Designing a minibinder against an Actinokineospora DUF3558 protein

The target was a DUF3558 domain-containing protein from Actinokineospora.

Target sequence: MGVRSWAGAVLVAVALGTSACSSDEQAAPPPPTPIGDGPLRLTDPCTLLPASAASVAGLRRVTPTGGTGYRDCQFEHGPQGSAPDYSVSVGIIASGEFPSTQDSTLFVRDTTAPAGRQGTRLRYTAVPACQYVADTAPKERISVMVTGAAGGAEQACQVLDSLAAEVVKALPAGV

Starting minibinder: MTIVIIRDEDGNDFIFLRDDNMPDPIVEIVVAKDGRYRYLGVFKIDDDIDSDDEIFKEAFALAKERFKQQ

Co-folded model of the target and the binder:
């Protein structure tokens, strides 16, 4: 008595069902909630570091961290799937004066003018970070922050200087 | 400026940076683990809170929520 193995190859099923494709789900998103009363209150910060400039800098966009009075675009530098060697935040802060005009042991303050916009550079001493801040209105400012560079705050500042210029160039006219 | 560090159960150090001279209670947050640092952004804390302990307690709760959604 021979035993025959059954042949049960299920070929690719030809389905006659409906394909639920949402290929064109471009329902306009609701308008963003303003973050204050300044000229950037509706601005997406990701437009302030355009994709081409981010790509040249080796930056990948990641999930934003924004909240009340603050909206940002976050980027990571380094191979995808690995811990980043540094990160970049481009933010809009809708608040009172920032940073304080007082001296601090927490950072070294410099006046700087990337792409001609006068602002403040903060080289942090407690974290390996460097930040550029510039006013766009009395209660509104932009922030560019580089965090986590292996060379510490000094290397973070070197990375920051070129990125801050790109962000300033991307500001809307009249800002 | 005030620095507060709070470690979560996963070993992440939440570093809260506040400029005490600002009229608004703004807190910047950096998360550190294994020598790597990540800017988590800014929180404006309710200005009805006038205790430093309560400010950073609230900042930590908000920061943990934001960090989980990364």

All structures and binding outcomes here were computed predictions, and none was measured in the lab.

The first trial, Glu28Gln in the binder's third strand, was flagged as a large predicted gain in affinity. Both side chains packed on the target's Phe98 and hydrogen bonded to its Tyr124. Elsewhere, binder Asp19 gained a hydrogen bond to target Ser104. Glutamine is nearly the same shape as glutamate but neutral, so the benefit probably came from removing a charge that was costly to bury against aromatic rings. This design became the parent, the best so far and the base for further changes.

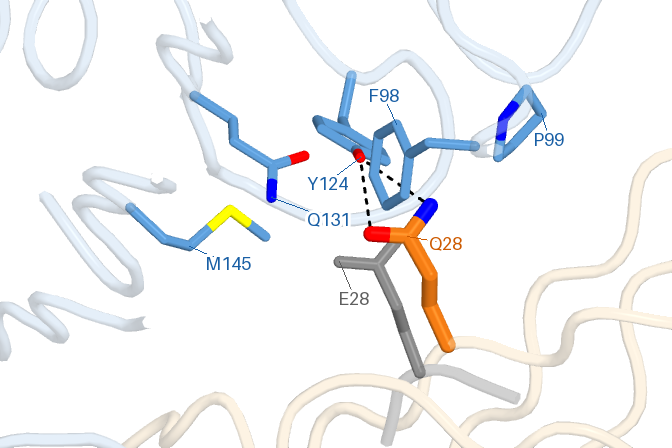
Glu28Gln near target Phe98 and Tyr124, with the old side chain in gray, the new one in orange and target residues in blue. Throughout, dashed lines are the polar contacts of just the one model drawn; a bond that most other predictions lack is treated as absent in the text.

With Arg38Ile, in the fourth strand, the binder was predicted to be weaker than the parent. Arginine had packed on the target's Gln74 and formed a salt bridge with its Glu76, whereas the short, uncharged isoleucine only grazed target Gln74 and Thr147. Binder Arg36 took over the salt bridge, but binder Tyr37 lost a backbone hydrogen bond to target Ser87. This polar patch seemed to suit arginine's reach and charge, and Arg38 stayed.

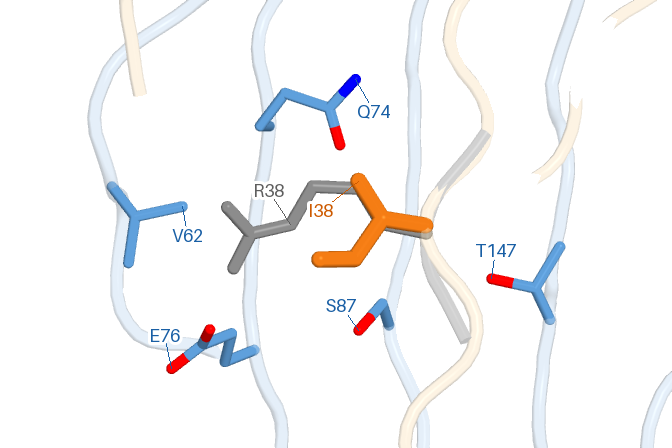
Arg38Ile near target Gln74, Glu76 and Thr147.

Changing Gln69 to Asn, at the end of the binder's helix, made the predicted hold neither tighter nor looser. The shorter amide gave up a hydrogen bond to the backbone of target Gly66 and just brushed target Thr63. That bond apparently mattered little, and the parent was kept.

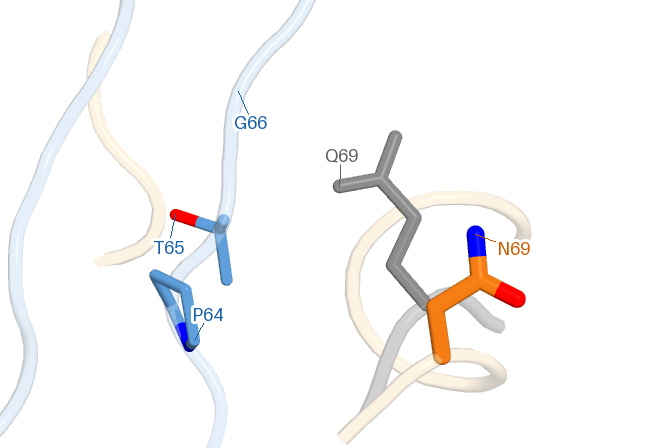
Gln69Asn beside target Pro64, Thr65 and Gly66.

After Gln28Leu, the binder was expected to bind much as before. Leucine lost both the packing on target Phe98 and the hydrogen bond to target Tyr124, and made no lasting contact of its own. Since two quite different neutral residues did about equally well here, the earlier gain looked more like relief from glutamate's charge than a reward for hydrogen bonding. Gln28 remained.

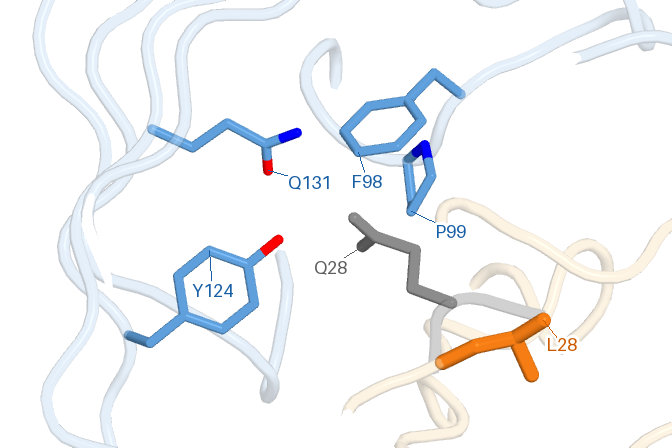
Gln28Leu near target Phe98, Pro99 and Tyr124.

In the Tyr39Asp variant, the binder's predicted hold was far weaker. This fourth-strand tyrosine had made a backbone hydrogen bond to target Gln74, packed on target Ser89 and Met145, and hydrogen bonded to target Gln131. With aspartate, the binder could not be placed reliably on the target, so there were no new contacts to read. Swapping a broad ring for a small acid probably removed an anchor and put a charge near greasy Met145. The change was discarded.

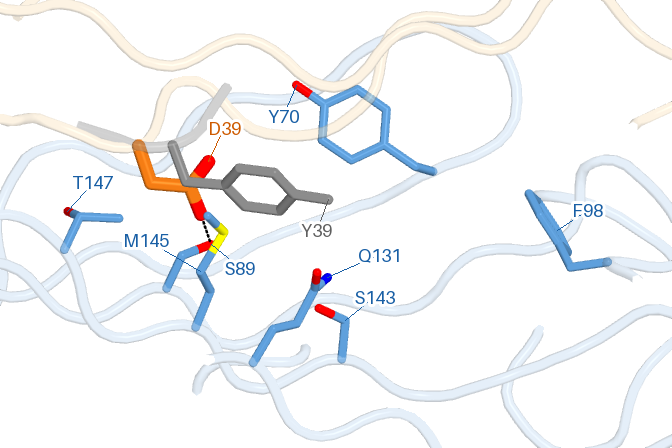
Tyr39Asp among target Ser89, Gln131 and Met145.

Leu17Phe, in the second strand, came up as a predicted loss of affinity. Leucine had packed on target Tyr124, and phenylalanine added the target's Leu106 and Val127. However, binder Asp24 now sat close to the like-charged target Glu97, and binder Val42 lost its packing on target Tyr70. The larger ring may have nudged the binder into a poorer fit despite touching more of the target. Leucine was retained.

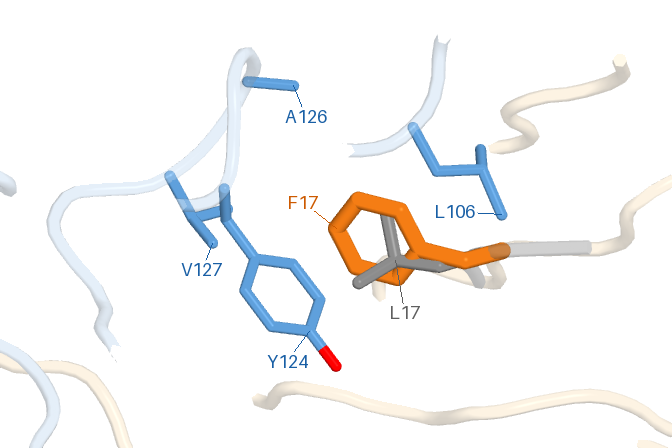
Leu17Phe near target Leu106, Tyr124 and Val127.

The binder with both Met22Asn and Asp24Ser, in the loop before the third strand, was predicted to be stronger than the parent. Methionine had packed on the target's Glu97, Pro99 and Gln102, while asparagine only skimmed its Ser100. At position 24, aspartate and serine both lay in faint contact with target Glu97, and nearby binder Ile26 gained packing on that residue. Removing an acid beside a glutamate could have eased repulsion, but neither change was tested alone, so the credit belonged to the pair. Both were carried forward in the new parent.

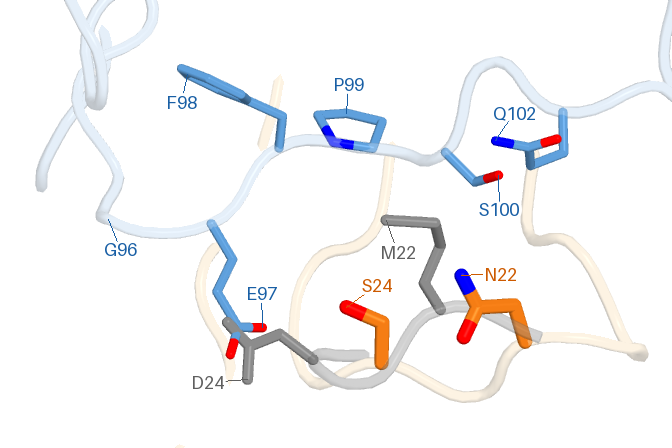
Met22Asn and Asp24Ser near target Glu97, Pro99, Ser100 and Gln102.

Making Asp20Glu and Val42Pro together left the modelled hold about the same. Loop position 20 had no stable target contact with either acid. In the fourth strand, proline kept valine's packing on target Ile93 and Pro99 and added target Tyr70. The binder shifted, with its Leu40 reaching target Thr65 and its Arg38 leaving target Gln74. These gains and losses may have cancelled, and neither change was adopted.

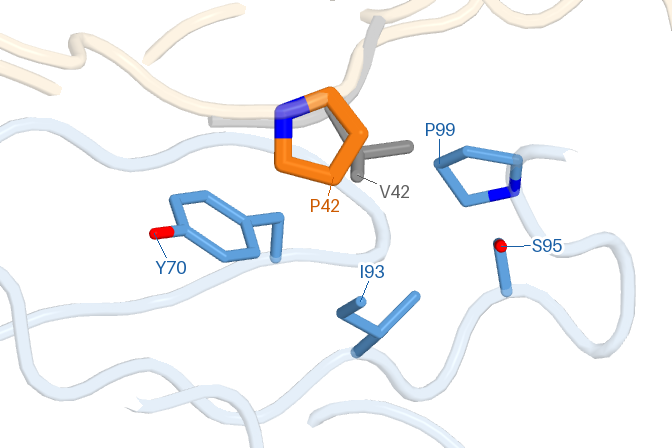
Val42Pro near target Tyr70, Ile93 and Pro99.

After Asp20Glu alone, the binder was again expected to bind like the parent, which was kept. Lengthening the acid still brought it into no steady contact with the target. This also suggested that Val42Pro had been roughly neutral, with no effect of its partner masking it.

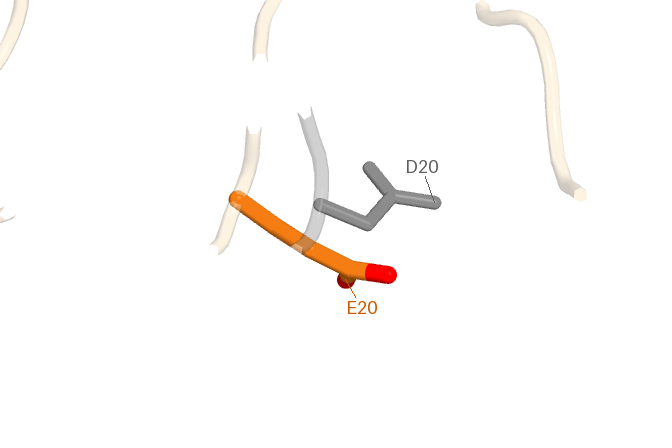
Asp20Glu, with no target residue close enough to be drawn.

In the Leu62Trp variant, the computed hold was weaker. This helix leucine had made no regular contact with the target, and tryptophan only brushed the target's Gly66 and Gly67. The binder moved, and its Ile26 lost packing on target Glu97 and Pro99. The bulky ring perhaps disturbed the fit while finding little to grip on a glycine loop. It was dropped.

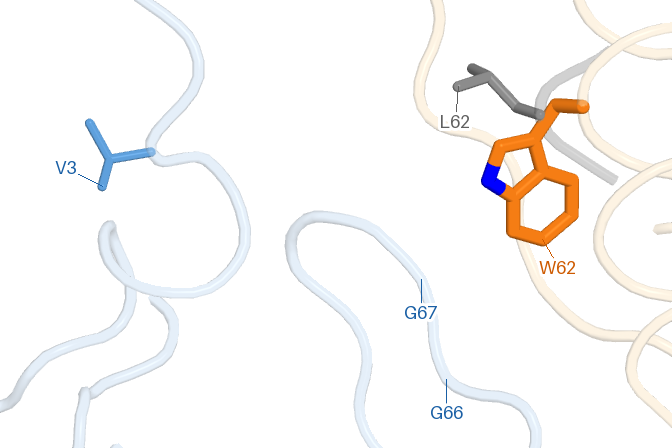
Leu62Trp near target Gly66 and Gly67.

Glu58Leu, also in the helix, registered as making little predicted difference to affinity. Neither residue engaged the target consistently, which probably explained why removing an acid brought no benefit here. The parent stood.

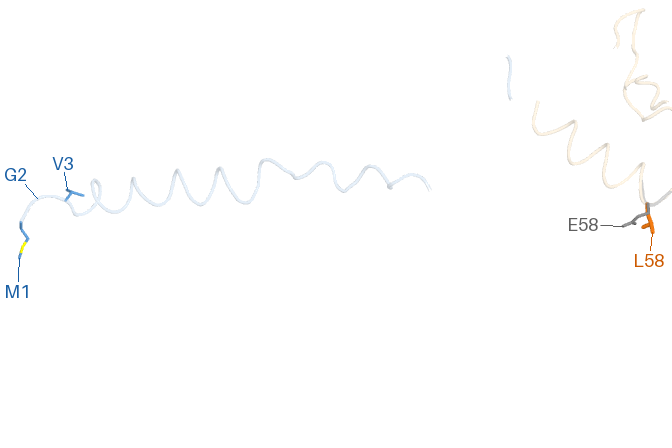
Glu58Leu with target Met1, Gly2 and Val3.

With Ile3Arg, in the binder's opening loop, predicted binding was comparable to the parent's. Arginine packed on target Ala126 as isoleucine had, presumably through the hydrocarbon part of its side chain, and its charge found no partner. Ile3 was kept.

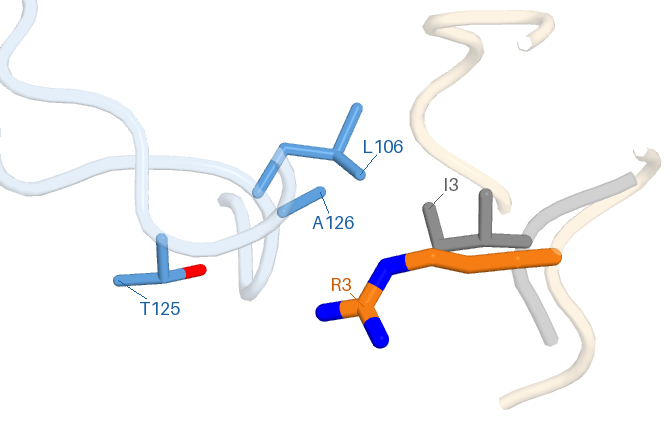
Ile3Arg beside target Ala126.

Changing the binder's C-terminal Gln70 to Met neither tightened nor loosened the predicted hold. Methionine still packed on target Thr65, but traded a hydrogen bond to the backbone of target Thr63 for packing on target Gln74, a contact that binder Arg38 lost. The exchange seemed roughly even and was not carried forward.

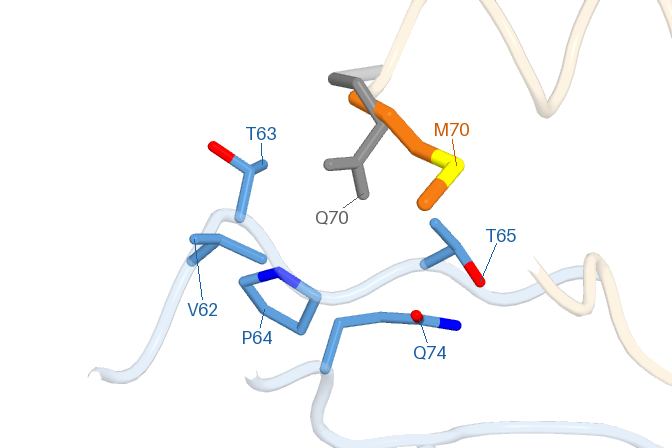
Gln70Met near target Thr63, Thr65 and Gln74.

After Pro25Lys, just before the third strand, binding was expected to stay about the same. Proline had packed on target Glu97, and lysine only grazed it. Opposite charges can attract, but no salt bridge formed, perhaps because the flexible lysine favored the surrounding water. Proline stayed.

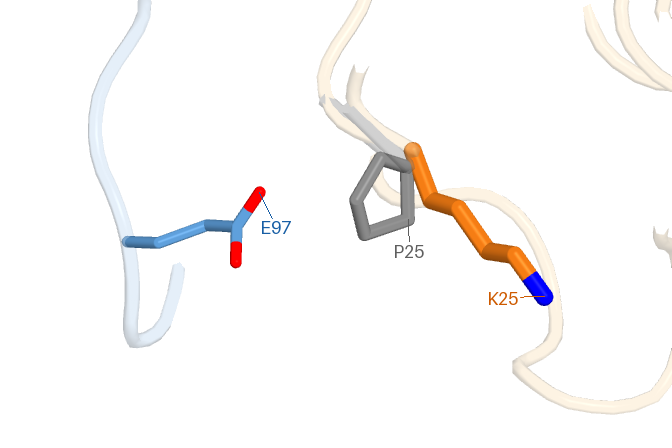
Pro25Lys beside target Glu97.

In the Arg66Ser variant, the modelled hold was weaker. From the binder's helix, arginine had lain against the target's Thr65, Gly66 and Tyr70. Serine hydrogen bonded to the backbone of target Thr65 and Gly66 instead, and binder Tyr37 and Tyr39 lost hydrogen bonds to target Thr147 and Gln131, respectively. Serine's new bonds apparently could not replace the surface covered by the long side chain, so Arg66 was retained.

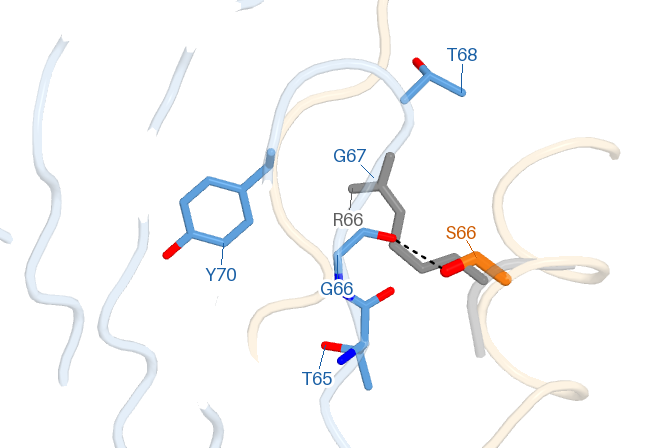
Arg66Ser near target Thr65, Gly66 and Tyr70.

Ile3Gln was flagged as leaving predicted affinity about the same. Glutamine touched target Ala126 only lightly, where isoleucine had packed on it. With arginine also tolerated, this contact appeared to contribute little, and the parent was unchanged.

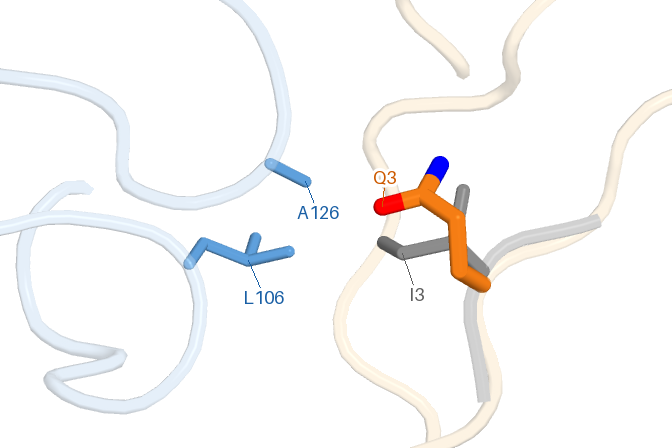
Ile3Gln near target Leu106 and Ala126.

The best design overall carried Met22Asn, Asp24Ser and Glu28Gln. It was predicted to bind far better than the starting design, with a confidently modelled interface.

Final minibinder: MTIVIIRDEDGNDFIFLRDDNNPSPIVQIVVAKDGRYRYLGVFKIDDDIDSDDEIFKEAFALAKERFKQQ

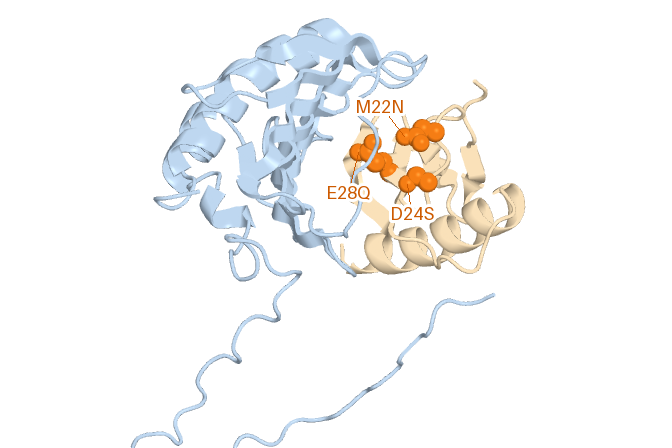
The final complex, with the target in pale blue, the binder in pale orange and the side chains changed from the start as orange spheres.

For this target, the predictions favored an interface built on the binder's fourth strand. Tyr37 and Tyr39 made backbone hydrogen bonds to the target's strands, with Tyr37 packing on target Pro128 and Thr147, and Tyr39 on target Ser89 and Met145. Between them, long, charged Arg38 did better than isoleucine. Around this core, the predictions favored leucine at binder position 17 against target Tyr124 and Val127, a neutral residue at 28, the small neutral pair Asn22 and Ser24 near the target's Glu97 loop, and a long side chain at 66 across target Thr65 and Tyr70.

The predictions disfavored acids at binder positions 28 and 39, larger aromatic rings at 17 and 62, and shortening either Arg38 or Arg66. Binder positions 3, 20, 25, 42, 58, 69 and 70 tolerated the changes tried but gained nothing from them.